Client: The target is sulfide:quinone oxidoreductase from Gammaproteobacteria.

Target sequence: MKAKQVTDDFAVAEQLTADDVDMMAAAGFKTIICNRPDGESHGQPLRAEIQAVAEDHDMVFKYIPVVSGQLSLEDVAAFTEALDEAPKPVLAYCRSGTRSIQLWGLASGLKGMAPEEVVRLGAQAGYDLNGVAGWLAQQSEG

Starting nanobody, numbered sequentially like the target rather than by an antibody scheme: DVQLQASGGGSVQAGGSLRLSCVASQNISNIKILGWYRQVPGSQRERVALILGLNIKYAGSVEGRFTISRDNAKNSIYLQMNNLKPEDSAVYYCRAALYNTYWGQGTQVTVSS

Folding the sequences together gives this model.
């Protein structure tokens, strides 16, 4: 597993293993955010296991579970708060990284990043954030 | 930097009302993340009311009783608090996020039985 860099301070990843957390700590990440609810897939590591390894490395761990297809404004609010509070750099993960980078894109756009920059950084990391950009553009109508 | 000055706190009996104000040092028209948070000593700061773009969200414990609003002409954010309960007692902080996040200094709300 590799971190997919989005900005200097933020990366996303697919589902982490305990060994992946050791590698993220060695790479200098200070915070892990889990966006994946427990029990989505057979054999999925429990969030508590990932959290325990992260905290053994003195990393901050935050749990903001998003059910696939059900990303809400409450999730965005929580994610903006987590990004404000979290020691950087931050790694956020879910199954594929998609939910994590969508949350990042919404939060960053609401904080003033241009929607086209959200799309560009998403694509650089391997994700299509055009839907996020469309929603953000509607928030700027006035 | 945006500087935020919160005011309007005070002591009130349960069932009463208060209106919190937060004045920004600069124009807030382009700020899409504005909110009110509260903190009881020894606890984490909790979200009370939030403007996210064109959307407004409230904590379940205050929905129907509290109303967040903004007045861009006055660079101000408000929290109208009605039917106050003792559990609403806390320091209330306003928040604005544009590239960075800025917090007000807090205003104390005390609700007595």
């Amino acid at each position: 597993m590799k971190a997919k860099q989005v900005t200097d301070d933020f990366a996303v990843a697919e589902q982490l293993t305990a060994d992946d957390v050791d590698m993220m700590a060695a790479a200098g990440f200070k915070t892990i955010i889990c966006n994946r609810p427990d029990g989505e897939s057979h054999g999925q590591p429990l969030r508590a296991e990932i959290q325990a390894v992260a905290e053994d490395h003195d990393m901050v761990f935050k749990y903001i579970p998003v059910v696939s297809g059900q990303l809400s404004l409450e999730d965005v609010a929580a994610f903006t708060e987590a990004l404000d509070e979290a020691p950087k750099p931050v790694l956020a993960y879910c199954r594929s990284g998609t939910r994590s980078i969508q949350l990042w894109g919404l939060a960053s756009g609401l904080k003033g990043m241009a929607p086209e920059e959200v799309v560009r950084l998403g694509a650089q990391a391997g994700y299509d954030l055009n839907g996020v950009a469309g929603w953000l553009a509607q928030q700027s109508e006035g | 930097d945006v500087q935020l000055q919160a005011s309007g706190g005070g002591s009130v009996q349960a069932g009463g009302s208060l209106r919190l104000s937060c004045v920004a040092s600069q124009n807030i028209s382009n700020i899409k993340i504005l909110g009110w948070y509260r903190q009881v000593p020894g606890s984490q700061r909790e979200r009370v009311a939030l403007i996210l773009g064109l959307n407004i969200k409230y904590a379940g414990s205050v929905e129907g009783r509290f109303t967040i609003s903004r007045d861009n002409a006055k660079n101000s954010i408000y929290l109208q608090m009605n039917n106050l309960k003792p559990e609403d007692s806390a320091v209330y902080y306003c928040r604005a996020a544009l590239y960075n996040t800025y917090w007000g200094q807090g205003t104390q709300v005390t609700v007595s039985s």

Consultant: Every structure and binding effect here is inferred by computation, not measured.

Client: Does p.Leu54Gln, in CDR2, disrupt the binder's association with the target?

Consultant: Yes, predicted association is weaker, so the starting design remains the running best. Binder Leu54 hydrogen bonds through its backbone to target Gln139. Glutamine keeps that bond, adds one to the backbone of Gln139 and packs against that residue. The mutant loses despite these gains, so the contacts don't explain the result.

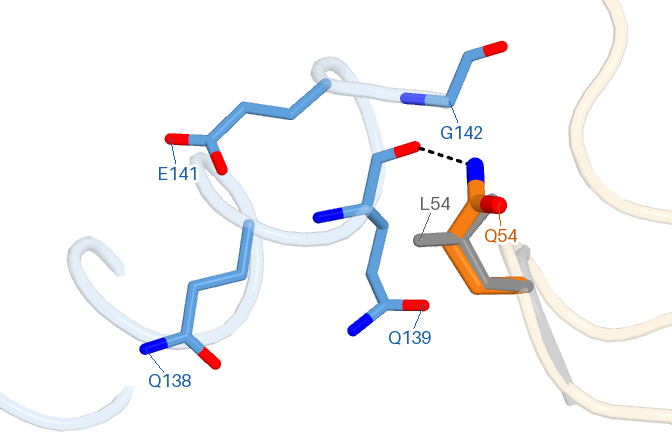
The p.Leu54Gln site, with the old side chain gray, the new one orange, and target Gln138, Gln139, Glu141 and Gly142 blue. Dashes in these pictures mark polar contacts in a single prediction; only those that persist from model to model count as bonds in the text.

Client: Is my colleague right that the CDR3 mutant p.Thr101Arg binds more poorly than the running best?

Consultant: Yes, far more poorly in the prediction. Binder Thr101 rests against target Asp84 and hydrogen bonds to both Asp84 and Lys111. With arginine, the binder cannot be placed reliably. An acidic neighbour might seem to invite arginine, but the site probably suits a short polar side chain.

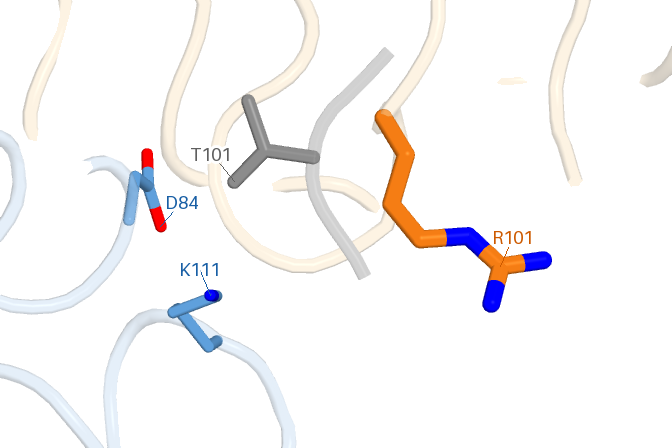
The p.Thr101Arg mutant laid onto the earlier design's pose, with target Asp84 and Lys111.

Client: Does p.Arg95Glu, also in CDR3, reduce how well the binder holds on?

Consultant: Yes, the modelled hold is reduced. Binder Arg95 hydrogen bonds to target Thr80 and forms a salt bridge with target Asp84. Glutamate makes neither and brings a negative charge close to that aspartate, which presumably repels it. The damage spreads: binder Tyr37 loses its hydrogen bond and packing with target Glu81, and binder Thr101 stops packing against Asp84.

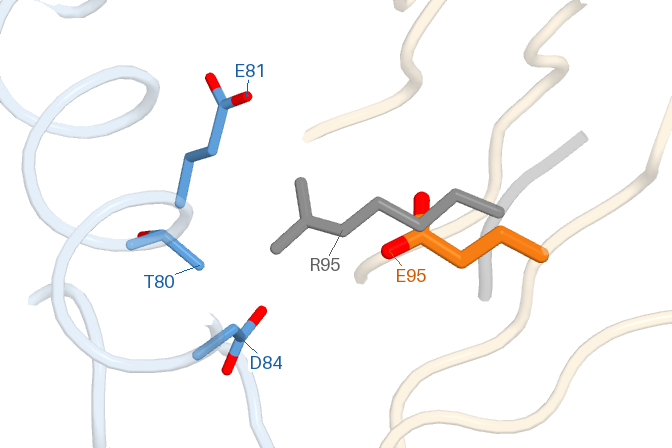
The p.Arg95Glu site with target Thr80, Glu81 and Asp84.

Client: Good or bad for binding: p.Gly53Asn, in CDR2?

Consultant: Very bad, the prediction says. Binder Gly53 only grazes target Leu110 and Gln139, yet the asparagine mutant has no dependable docking arrangement. Glycine takes little room and allows backbone angles that other residues find costly, and either property could matter here.

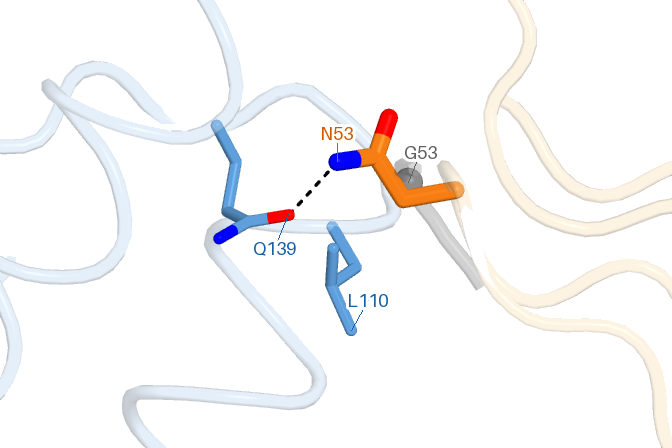
The p.Gly53Asn site with target Leu110 and Gln139.

Client: Say whether p.Gly53Glu raises binding.

Consultant: It doesn't; it lowers predicted binding sharply. In place of glycine's faint contact with target Leu110 and Gln139, there is no trustworthy complex to inspect. A longer, charged side chain may be hard to accommodate there, or the loop may need glycine to keep its shape.

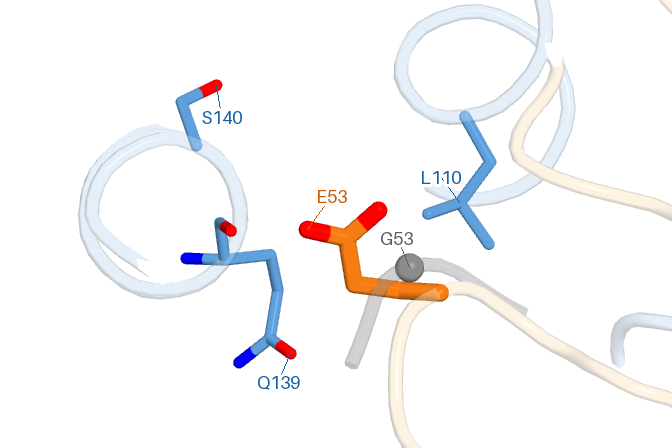
The p.Gly53Glu site with target Leu110, Gln139 and Ser140.

Client: Does the CDR3 mutant p.Leu98Ile bind more tightly than the running best?

Consultant: No, less tightly, as modelled. Binder Leu98 brushes target Lys111 and Gly112, while isoleucine brushes only Lys111. Elsewhere, binder Arg95 loses its hydrogen bond to target Thr80. Isoleucine branches right beside the backbone, so it may nudge the loop and disturb a residue that does more at the interface.

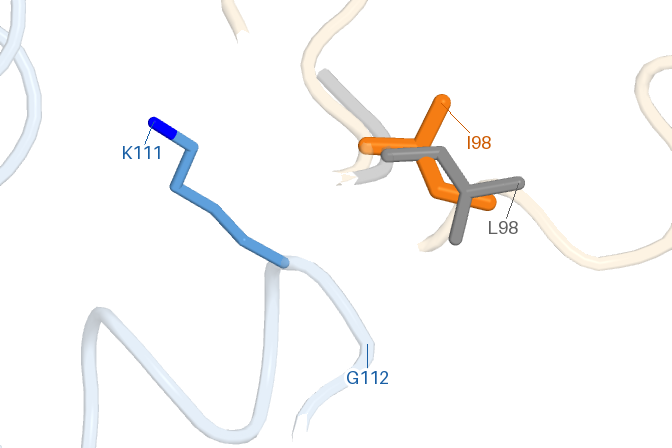
The p.Leu98Ile site with target Lys111 and Gly112.

Client: Does p.Leu54Pro, in CDR2, disrupt association?

Consultant: Yes, computed association is severely disrupted. Binder Leu54 makes a backbone hydrogen bond to target Gln139, whereas the proline mutant finds no convincing position on the target. Proline lacks an amide hydrogen and restricts the backbone, so it could break that bond or distort the loop.

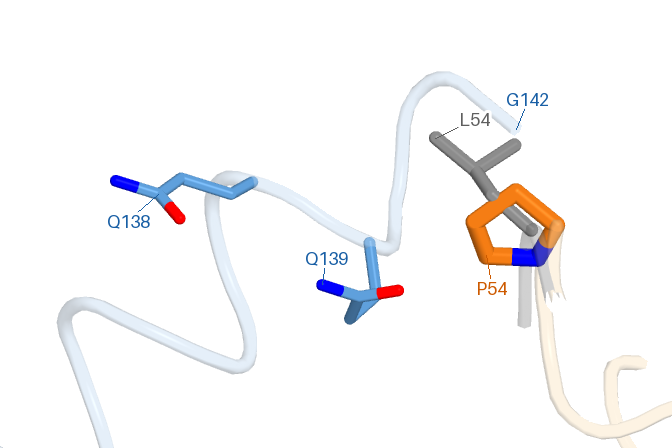
The p.Leu54Pro site with target Gln138, Gln139 and Gly142.

Client: My colleague thinks p.Tyr99Gly, in CDR3, makes binding poorer. Is that true?

Consultant: No, this mutant is predicted to bind more strongly and becomes the running best. Binder Tyr99 packs against target Gly112 and hydrogen bonds to its backbone. Glycine gives those up but keeps the backbone-to-backbone hydrogen bond with target Lys111. The ring is apparently dispensable, though the contacts don't show why removing it helps.

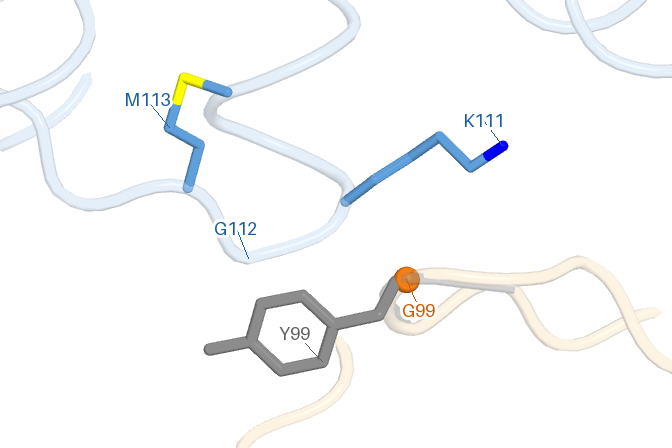
The p.Tyr99Gly site with target Lys111, Gly112 and Met113.

Client: Does p.Asn55Thr, in CDR2, loosen the binder's hold?

Consultant: Yes, the expected hold is greatly reduced. Binder Asn55 lies against target Leu73 and hydrogen bonds to target Gln139, linking helical residues far apart in sequence. With threonine, the binder's placement becomes uncertain. Threonine is polar too, but its shorter, branched side chain probably cannot match the amide's reach.

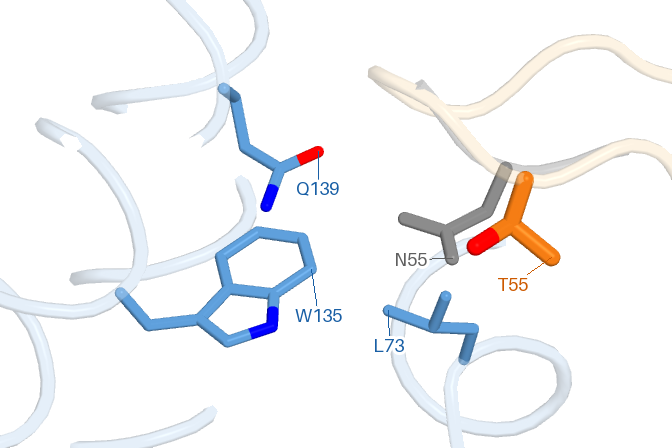
The p.Asn55Thr site with target Leu73, Trp135 and Gln139.

Client: Is p.Lys32Leu, in CDR1, good or bad for binding?

Consultant: Bad, by a large predicted margin. Binder Lys32 packs against target Leu110, Gln139 and Ser140 in the starting design, and the leucine mutant yields no reliable complex. Lysine makes no salt bridge here, but its slender chain and charged tip may suit this partly polar patch better than a forked hydrocarbon.

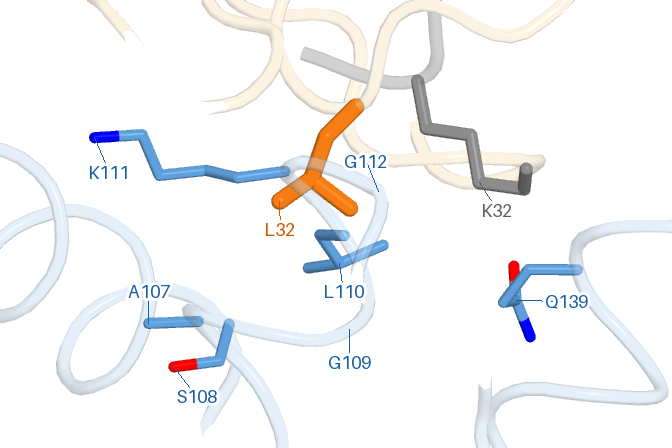
The p.Lys32Leu mutant laid onto the earlier design's pose, with target Ala107 through Gly112 and Gln139.

Client: Tell me whether p.Gly99Lys, in CDR3, raises binding.

Consultant: It does in the prediction, and lysine is carried forward. Binder Gly99 has the backbone hydrogen bond to target Lys111, whereas the new lysine merely skims that residue. Binder Ala97 also stops packing against it. The visible changes are losses, so the improvement is unexplained.

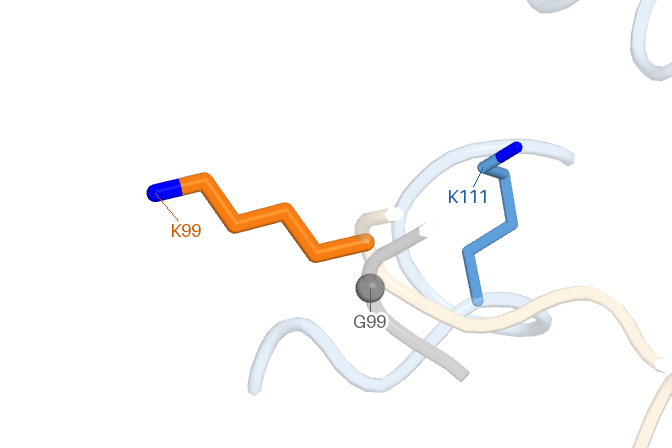
The p.Gly99Lys site with target Lys111.

Client: Does the CDR2 mutant p.Lys57Ile bind more tightly than this running best?

Consultant: Yes, far more tightly as computed, and it takes over as the running best. Binder Lys57 has a salt bridge with target Glu74 in the starting design, but by this stage it only packs against target Leu73. Isoleucine packs against both, and binder Lys99 gains a backbone-to-backbone hydrogen bond with target Lys111. A compact hydrophobic group plausibly suits the leucine and the carbon stem of the glutamate, though the restored bond may contribute too.

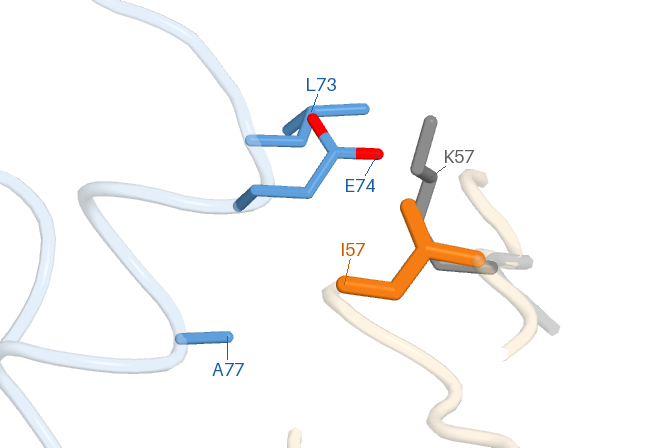
The p.Lys57Ile site with target Leu73, Glu74 and Ala77.

Client: Does p.Leu52Asp, in the same loop, disrupt association with the target?

Consultant: Yes, predicted association suffers badly. Binder Leu52 nestles against target Leu73, Ala77 and Leu110, all nonpolar. With aspartate, no credible binding arrangement emerges. Burying a carboxylate there would probably strip away its water without supplying a polar partner in return.

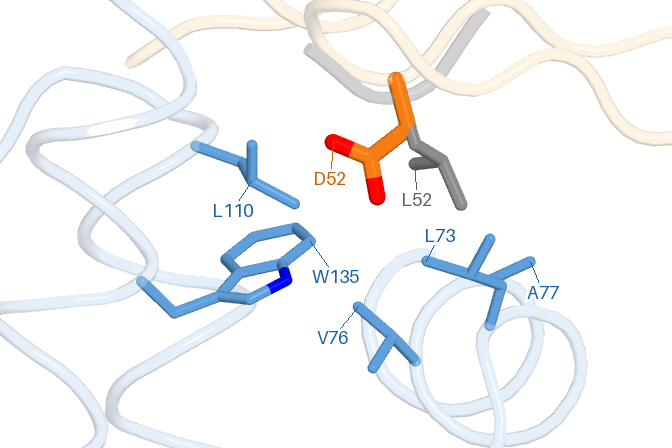
The p.Leu52Asp mutant laid onto the earlier design's pose, with target Leu73, Val76, Ala77, Leu110 and Trp135.

Client: Is it true, as my colleague thinks, that the p.Leu52Gly mutant binds more poorly than the running best?

Consultant: Yes, modelled binding is much poorer. Glycine has no side chain to cover target Leu73, Ala77 and Leu110, and the docking is again uncertain. Since this mutation adds no charge, it suggests that the leucine's nonpolar bulk is itself important.

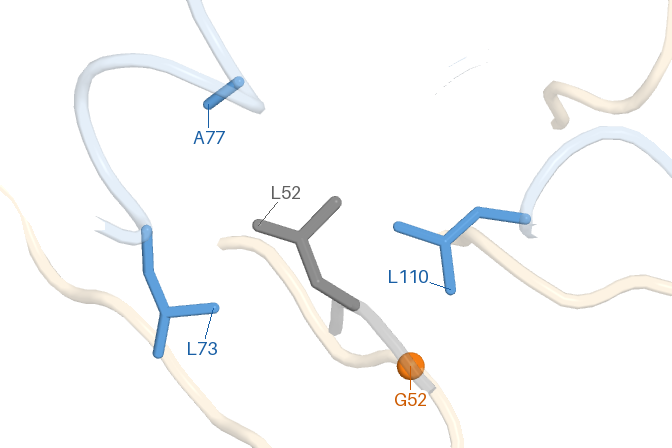
The p.Leu52Gly mutant laid onto the earlier design's pose, with target Leu73, Ala77 and Leu110.

Client: Does p.Leu54Ile reduce the binder's hold?

Consultant: No, the predicted hold is about the same, and the running best keeps leucine. Binder Leu54 now packs against target Gln139 as well as making its backbone hydrogen bond, and isoleucine preserves both. This CDR2 position seems to accept either branched hydrophobic shape.

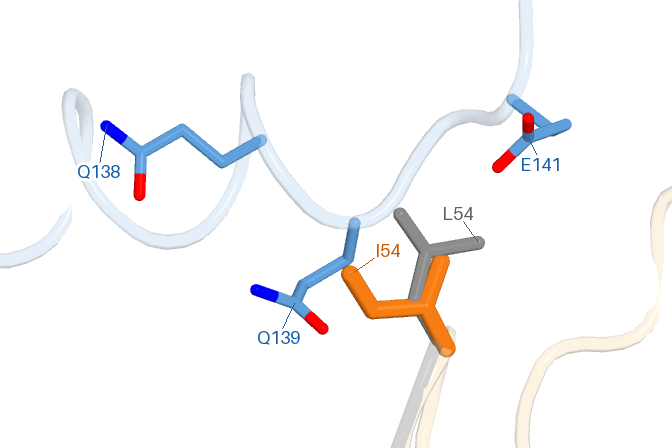
The p.Leu54Ile site with target Gln138, Gln139 and Glu141.

Client: Good or bad for binding: p.Leu98Gly, in CDR3?

Consultant: Neither, by the prediction, so it is not carried forward. Binder Leu98 has only glancing contact with target Lys111. Glycine gains a backbone hydrogen bond to that residue, while binder Lys32 loses its packing against target Gln139. These changes may offset each other, and the leucine side chain appears to add little directly.

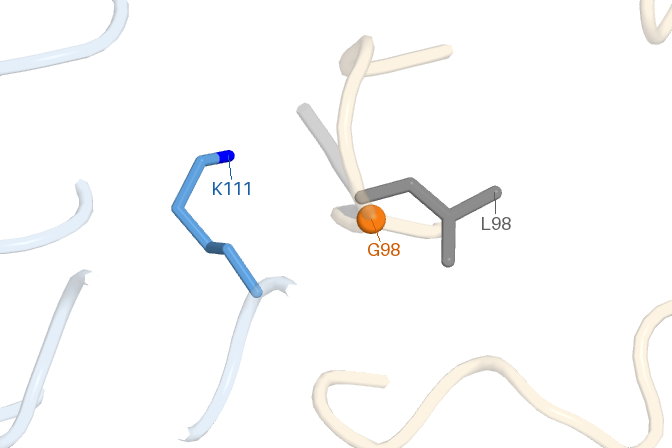
The p.Leu98Gly site with target Lys111.

Client: Say whether p.Gly53Phe, in CDR2, raises binding.

Consultant: It doesn't; computed binding falls steeply. Phenylalanine packs against target Leu110 and Gln139, which glycine hardly reaches, but its neighbours pay for it. Binder Leu52 loses its packing with Leu110, binder Lys32 its packing with Gln139, and binder Leu54 its backbone hydrogen bond to Gln139. The ring seems to crowd them out, and a lack of room would also fit the asparagine and glutamate results.

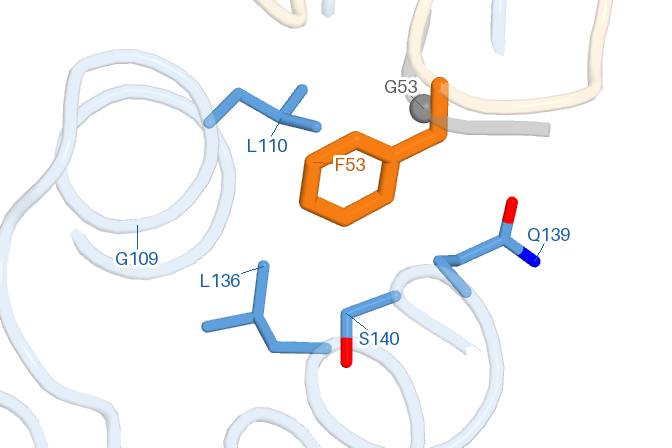
The p.Gly53Phe site with target Gly109, Leu110, Leu136, Gln139 and Ser140.

Client: Made on the present running best, does p.Thr101Arg give tighter binding?

Consultant: No, predicted binding is far weaker, as it is on the starting design. This time there is a structure to read. Arginine still packs against target Asp84 but lacks the hydrogen bond that binder Thr101 makes to it, and no salt bridge replaces that bond. Binder Lys32 also loses its packing against target Gln139. Opposite charges probably help only when the geometry lets them pair.

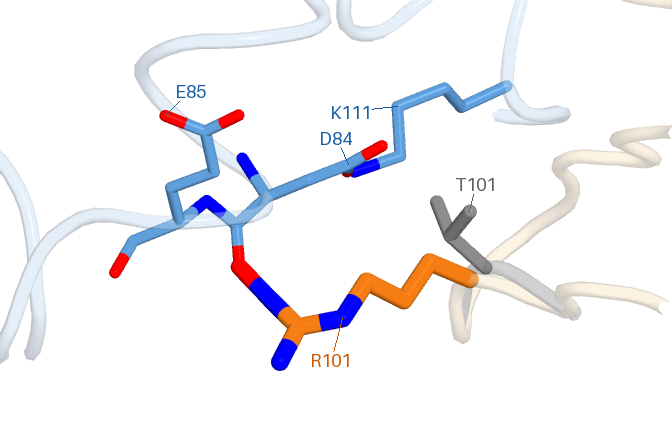
The p.Thr101Arg site with target Asp84, Glu85 and Lys111.

Client: Which design is best overall?

Consultant: The one carrying p.Lys57Ile and p.Tyr99Lys, the latter reached by way of glycine. It is predicted to bind far better than the start, and its interface is modelled with confidence.

Final sequence: DVQLQASGGGSVQAGGSLRLSCVASQNISNIKILGWYRQVPGSQRERVALILGLNIIYAGSVEGRFTISRDNAKNSIYLQMNNLKPEDSAVYYCRAALKNTYWGQGTQVTVSS

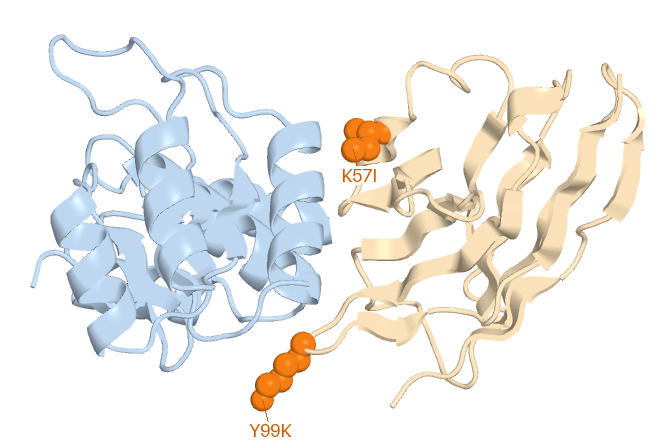
The whole final complex, with the target pale blue, the binder pale orange, and the side chains from p.Lys57Ile and p.Tyr99Lys as orange spheres.

Client: What does this target want from a binder?

Consultant: The predictions favor nonpolar cover over target Leu73, Ala77 and Leu110. Binder Leu52 spans that patch, and isoleucine at binder position 57 extends the packing to target Glu74, with the largest modelled gain. Binder Ile33 and Leu50 also touch the patch, though no mutation tests them.

Around target Gln139, they favor binder Lys32 for packing, Asn55 for its hydrogen bond, and leucine or isoleucine at position 54 with the backbone bond intact. Binder position 53 does best as glycine, apparently leaving room for these neighbours.

Along the helix bearing target Thr80, Glu81 and Asp84, they favor well-placed polar partners: a positive arginine at binder position 95 and a small, hydrogen-bonding threonine at 101. The binder's framework residues Tyr37 and Arg47, both untested, engage target Glu81. Near target Lys111, binder position 99 does best with lysine, for unclear reasons, and 98 accepts leucine or glycine but fares worse with isoleucine.

In the binder, the predictions argue against acidic residues at 52 or 95, removing the side chain at 52, adding one at 53, proline or glutamine at 54, leucine at 32, threonine at 55 and arginine at 101. They also caution against judging a mutation by its own new contacts, since its neighbours may lose theirs.